The target is a DUF3783 domain-containing protein, or one domain of it: MSFEKINNNNLDKIHDRKCIMLVNFNKKELSLIKNVSNFAGIRDHIILSDKNGENIIRDILDGNISSECENGIKSKSVIFNNTPSTQVNAFLEGLKKVRINRPFTAMVTETSIDWTLNNLIENLVQERNAMSLGKTIEHK

The starting design is an 88-residue minibinder: SEAARRAFRDLIREAIAELVEEDEDFDMFDPENEAARALRAAMEAFEASQQGRTLDVSPLRGLSLRYQRAFKDFFEENGVPAPNLVVQ

Computed backbone of the complex, before any changes:
């Protein structure tokens, strides 16, 4: 009710920046991924590592990034913001073609934009682990 | 035509992988990189053909001879008008 009336100044708005966050890739992987991303039409790349783990996603998208985290999650991840699904799909297809190991993948959402990078990646890791346990149960 | 688009995208991705293997700093948007210009010219020629236009495409210099031939063959098989396209 009242949240709906504050849309002009509202912090619930998803961020405009069309970009891809590339987390914990090495130099050779980054060269491949940047070019695959460019070809898919996603030309704004934010390069991140475990040292950025305490940054809030909204701050990263604003360009306010610190490298102070000592306990960052080291999982390789690709996080899209405001990116057309056709370009996301073209990118993921391209990663398969260049034999990049399957990273965790997410879109920034109204919920996750205010999470830290660590929290977002931990959620993705837990989701994959939950799927693996379900798959194991099915085979029993 | 959808099959042609997929085949073209795959060909571009294969060429990118080869170029990165040869140069880990390769950037397809580098205005001074000869191979990057060749890839972008091929992309422009394919896009123009999908709109019924013909582009005068420079030689694919900078790409390996394998990929210069692969793009030339693809354009010929798929009716992509690319006058002056010569394998070098």
């Amino acid at each position: 009710m009242s949240f709906e009336k504050i849309n002009n100044n509202n912090l619930d708005k998803i961020h405009d920046r069309k970009c891809i966050m590339l987390v914990n890739f090495n130099k050779k992987e980054l060269s491949l991924i940047k070019n695959v991303s460019n070809f898919a039409g996603i030309r704004d790349h934010i390069i991140l590592s475990d040292k950025n783990g305490e940054n809030i996603i909204r701050d990263i998208l604003d360009g306010n990034i610190s490298s102070e985290c000592e306990n960052g999650i080291k999982s390789k991840s690709v996080i899209f913001n405001n990116t057309p699904s056709t370009q996301v799909n073209a990118f993921l297809e391209g990663l398969k073609k260049v034999r990049i190991n399957r990273p965790f993948t997410a879109m920034v959402t109204e919920t996750s934009i205010d999470w830290t990078l660590n929290n977002l990646i931990e959620n993705l890791v837990q989701e994959r682990n939950a799927m693996s346990l379900g798959k194991t149960i099915e085979h029993k | 035509s959808e099959a042609a688009r997929r085949a073209f995208r795959d060909l571009i991705r294969e060429a990118i992988a080869e170029l990165v293997e040869e140069d880990e700093d390769f950037d397809m948007f580098d205005p001074e990189n000869e191979a990057a210009r060749a890839l972008r010219a091929a992309m422009e020629a394919f896009e123009a053909s999908q709109q019924g236009r013909t582009l005068d495409v420079s030689p694919l210099r900078g790409l390996s001879l394998r990929y210069q031939r692969a793009f030339k063959d693809f354009f010929e098989e798929n009716g992509v008008p690319a006058p002056n396209l010569v394998v070098q």

The site is mostly helical. The binder's first helix lies across target residues including L32, F39, G94 and K97. The loop that follows runs past target K27, S31, N35, N38 and R43, and binder M43 reaches target F39 from the second helix. All structures and binding outcomes here are computed, and none is measured.

Would the binder be expected to bind better or worse after I to L at position 12 and R to Q at position 13?

Result: Far worse, the prediction says. In the starting design, both first-helix residues touch target F39, and binder R13 also lies against target E93, G94 and K97 and hydrogen bonds to the backbone of A90. The variant has no reliable placement on the target, so its contacts are unknown, and neither edit can be blamed alone.

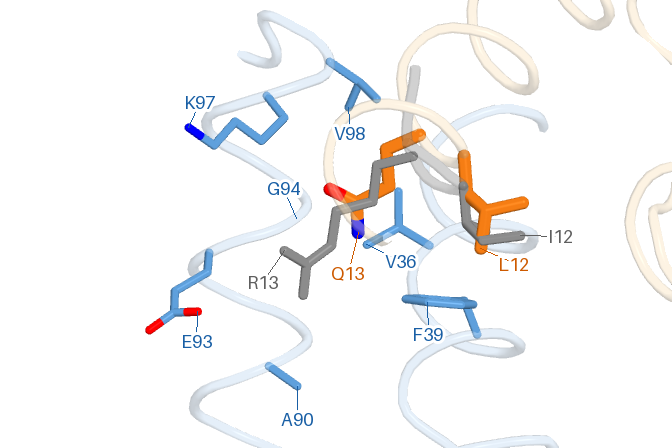
I to L at position 12 and R to Q at position 13 near target F39, E93 and K97, with old side chains gray, new ones orange and target residues blue. Here and below, any dashes link polar atoms that lie close in one sampled model; the discussion ignores those that don't recur across predictions.

Could I to V at position 12 give the binder a tighter predicted hold?

Result: Yes, the modelled hold is tighter, and this becomes the working design. Valine keeps the contact with target F39, and binder I16 now reaches that ring too. Trimming a carbon may let the helix settle more snugly around it.

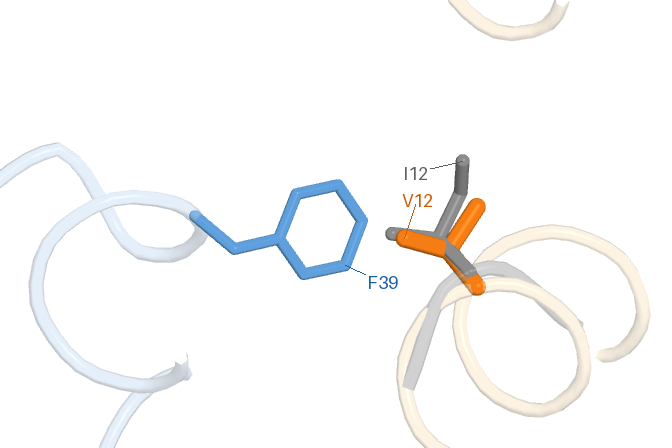
I to V at position 12 beside target F39.

Is R to H at position 13, with F to D at position 26, likely to be favourable or unfavourable?

Result: Strongly unfavourable in the prediction, with no dependable bound structure. The edits shorten the side chain spanning target F39 to K97 and put a charge where a loop ring rests on target N35. Either could be responsible.

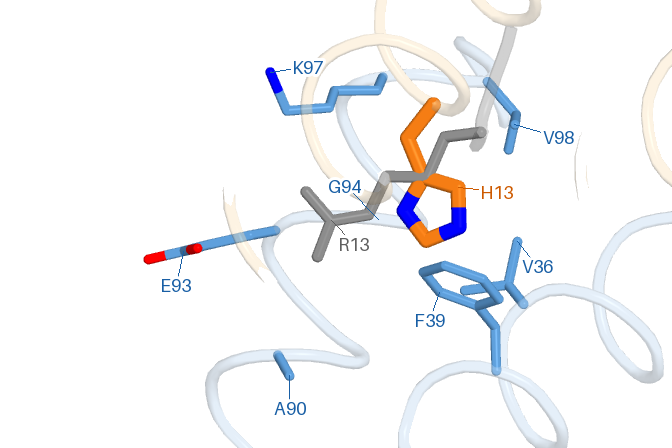
R to H at position 13 near target F39, G94 and K97.

Would predicted binding be better or worse after F to L at position 29?

Result: Much worse, as modelled. Binder F29 sits in the loop against target N38 and R43, and the leucine variant finds no convincing fit. A flat ring may suit those flat amide and guanidinium groups better than a branched chain does.

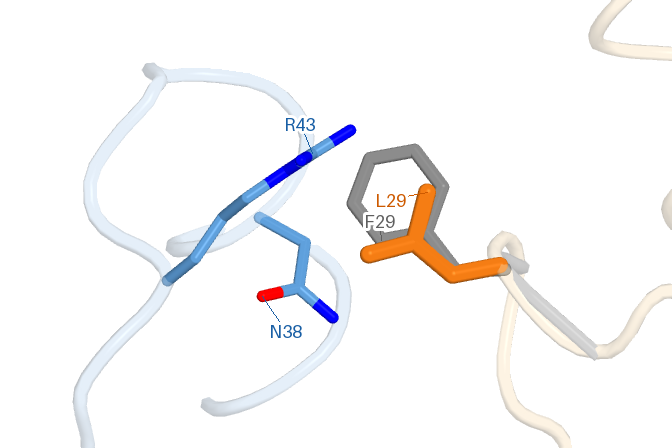
F to L at position 29, overlaid on the earlier pose beside target N38 and R43.

Could E to S at position 24 tighten the modelled hold?

Result: No, a far looser hold is predicted. Serine keeps this loop position's backbone hydrogen bond to target S31 but loses the packing against target K27. Meanwhile, the salt bridge to target K97 passes from binder E14 to D10. Glutamate's length and negative charge may both help beside a lysine.

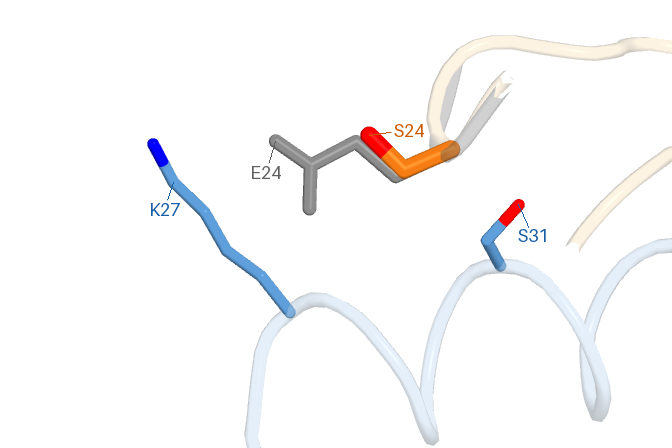
E to S at position 24 near target K27 and S31.

Does F to Y at position 26 look favourable or unfavourable?

Result: Very unfavourable for computed binding. Binder F26 meets target N35 through both packing and a backbone hydrogen bond, whereas the tyrosine variant cannot be placed reliably. The only addition is a hydroxyl, which may lack room or a polar partner.

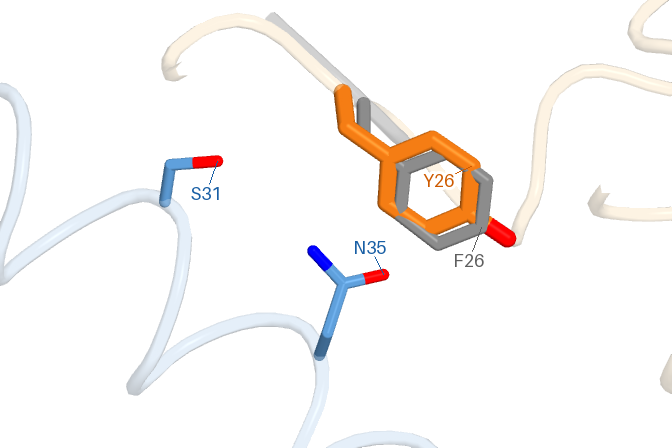
F to Y at position 26, overlaid on the earlier pose beside target S31 and N35.

Should we expect better or worse binding after M to I at position 28?

Result: Predicted binding is far worse. The loop's backbone still hydrogen bonds to target N35, but methionine's packing against target N35, N38 and F39 disappears, and binder I16 loses F39 as well. Isoleucine is also hydrophobic, so the likely problem is its shorter, branched shape.

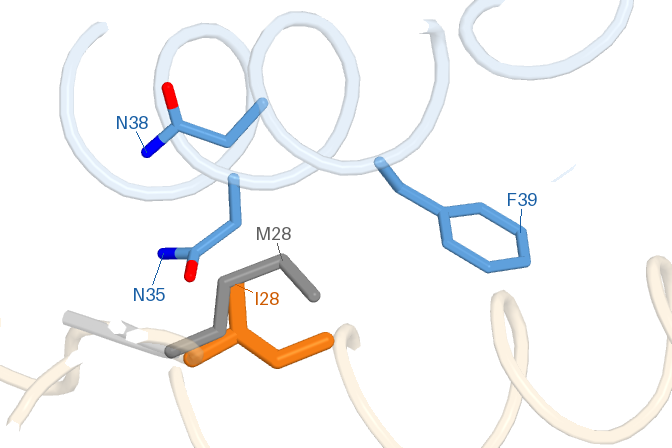
M to I at position 28 near target N35, N38 and F39.

Could F to M at position 26 strengthen the predicted grip?

Result: No, the computed grip is far looser, and no clear bound arrangement emerges. Methionine offers a flexible chain in place of the ring against target N35. Taken with the tyrosine variant, this suggests a need for a side chain that is both rigid and nonpolar.

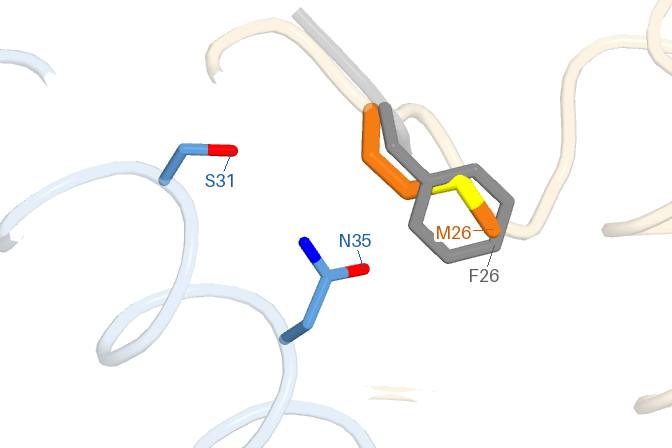
F to M at position 26, overlaid on the earlier pose beside target S31 and N35.

Is F to N at position 29 expected to help or hurt binding?

Result: It is predicted to hurt greatly. Asparagine could in principle hydrogen bond with target N38 or R43, yet the binder's placement becomes uncertain. With polar and hydrophobic replacements both faring poorly, the broad face of phenylalanine seems to be what matters.

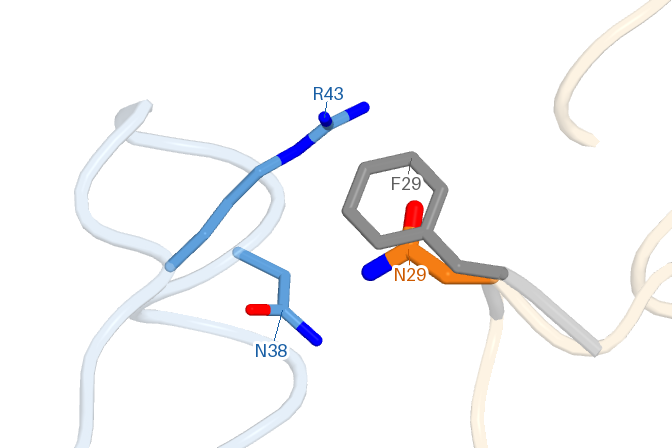
F to N at position 29, overlaid on the earlier pose beside target N38 and R43.

Would modelled binding be better or worse after Y to Q at position 67?

Result: Better, by prediction, and Q67 joins V12 in the working design. The position lies in the binder's third helix, where neither residue makes lasting contact with the target. The contacts do not explain this gain.

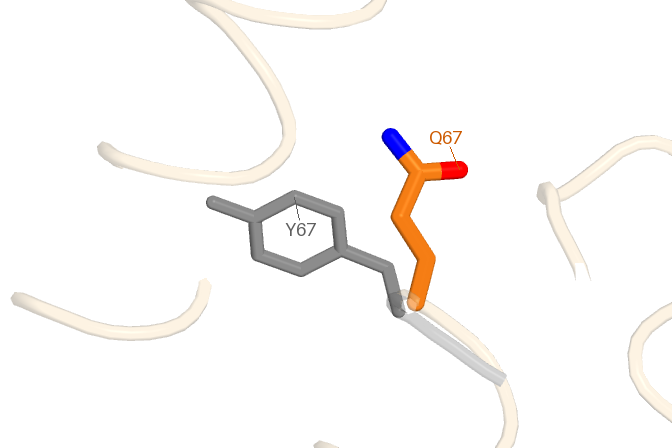
Y to Q at position 67, with no target residue near enough to draw.

Could R to K at position 9, with A to E at position 17, tighten the predicted hold?

Result: No, the modelled hold is much looser, with no trustworthy pose. In the working design's first helix, R9 rests on target F39 and A17 just grazes target L32 and V98. Lysine may cover the ring less well, or glutamate may sit poorly by that hydrophobic patch, but the variant cannot separate these effects.

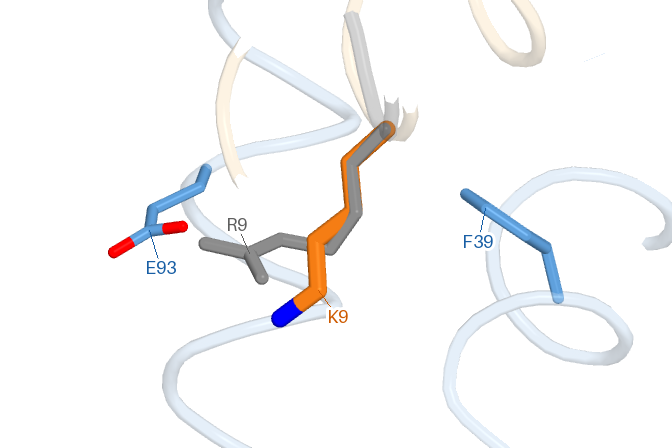
R to K at position 9, overlaid on the earlier pose beside target F39 and E93.

Is V to M at position 20 likely to be favourable or unfavourable?

Result: Highly unfavourable, as computed. Binder V20 tucks against target S31 and L32 from the first helix, while the methionine variant has no well-defined position on the target. The longer chain plausibly crowds a close fit.

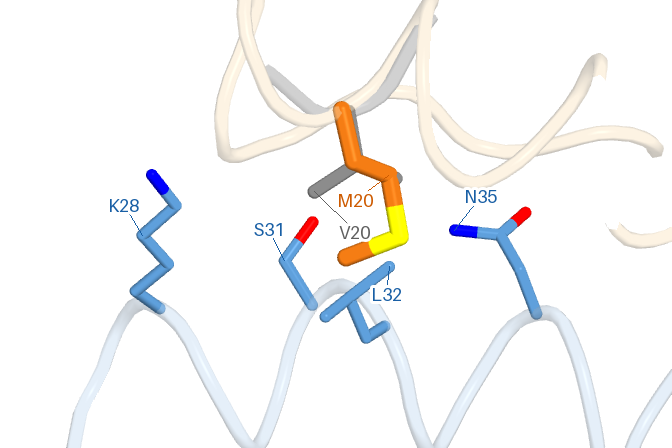
V to M at position 20, overlaid on the earlier pose beside target K28, S31, L32 and N35.

Would predicted binding improve or worsen after F to Y at position 26 and M to H at position 28?

Result: It is predicted to worsen sharply. The original loop residues cover target N35, N38 and F39, and the variant gives no credible complex to compare. Tyrosine is already damaging alone, so histidine's share is unknown.

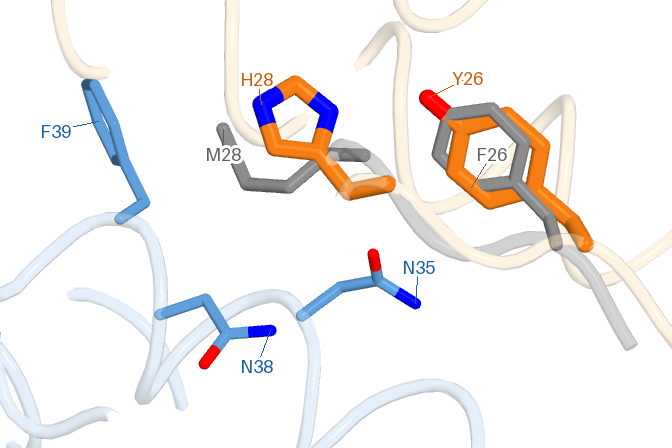
F to Y at position 26 and M to H at position 28, overlaid on the earlier pose beside target N35, N38 and F39.

Could R to K at position 13, with M to V at position 43, give a firmer modelled hold?

Result: No, a far weaker hold is expected. Lysine still touches target F39, G94 and K97 but lacks arginine's salt bridge to E93 and hydrogen bond to A90. Valine keeps the second helix against target F39. Elsewhere, binder I16 loses that ring and binder D25 gains a salt bridge to target K27. Two smaller side chains may leave F39 less well enclosed.

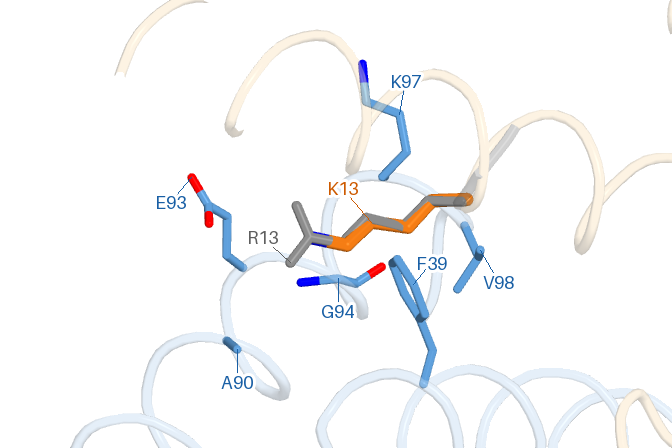
R to K at position 13 near target F39, A90, E93 and K97.

Does R to Y at position 13, with M to I at position 43, look favourable or unfavourable?

Result: Favourable for predicted binding, and both edits enter the working design. Tyrosine lies against target F39, G94 and K97, and isoleucine maintains contact with F39. As with lysine, the links to target E93 and A90 vanish and binder I16 leaves F39, so those losses alone cannot explain the previous outcome. A broad ring and a side chain larger than valine may fill the space better, though neither edit is tested alone.

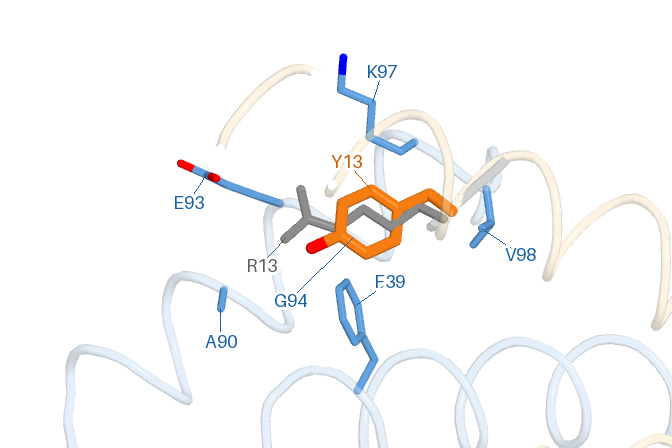
R to Y at position 13 near target F39, G94 and K97.

Would the binder be expected to bind better or worse after E to D at position 24 and M to D at position 28?

Result: Far worse, according to the prediction. Both loop positions keep their backbone hydrogen bonds, and binder D24 picks up contact with target K27. Binder D28 hydrogen bonds to target N38 but gives up methionine's packing on N38 and F39. That loss echoes the isoleucine variant at 28 and is a plausible cause, although D24 may contribute.

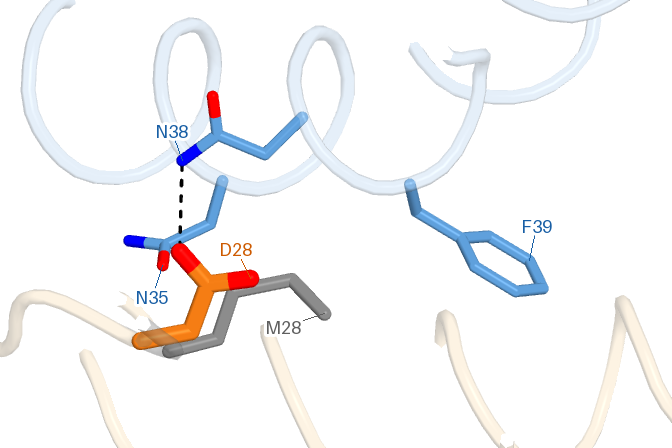
M to D at position 28 near target N35, N38 and F39.

The best design overall carries V12, Y13, I43 and Q67, and is predicted to bind far better than the start: SEAARRAFRDLVYEAIAELVEEDEDFDMFDPENEAARALRAAIEAFEASQQGRTLDVSPLRGLSLRQQRAFKDFFEENGVPAPNLVVQ

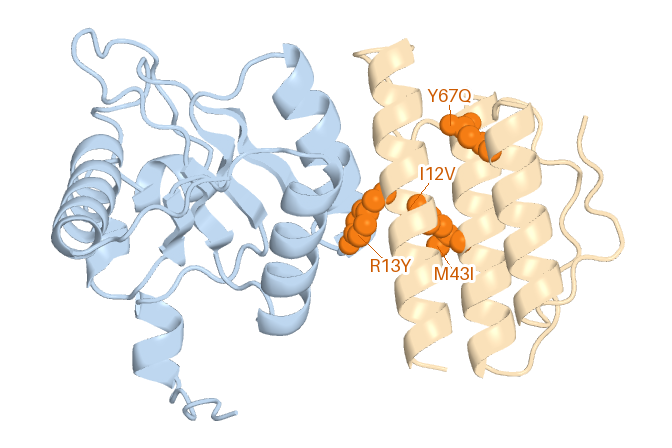
The final complex, with the target pale blue, the binder pale orange and side chains that differ from the start as orange spheres.

The predictions favour a binder that surrounds target F39 with well-fitted side chains: arginine at 9, a compact valine at 12, a long, unbranched methionine at 28, and tyrosine at 13 paired with isoleucine at 43. They also favour a small hydrophobic residue at 20 and, away from the interface, glutamine at 67.

In the loop, they prefer phenylalanine at 26 and 29 and glutamate at 24, alongside backbone hydrogen bonds to target S31 and N35. Binder D10, E21 and D25 supply negative charges for target K97, K28 and K27, though no variant tests them. The things to avoid appear to be extra bulk at 20, serine at 24, replacing either loop ring, and giving up methionine's reach at 28, even for a substitute that looks conservative.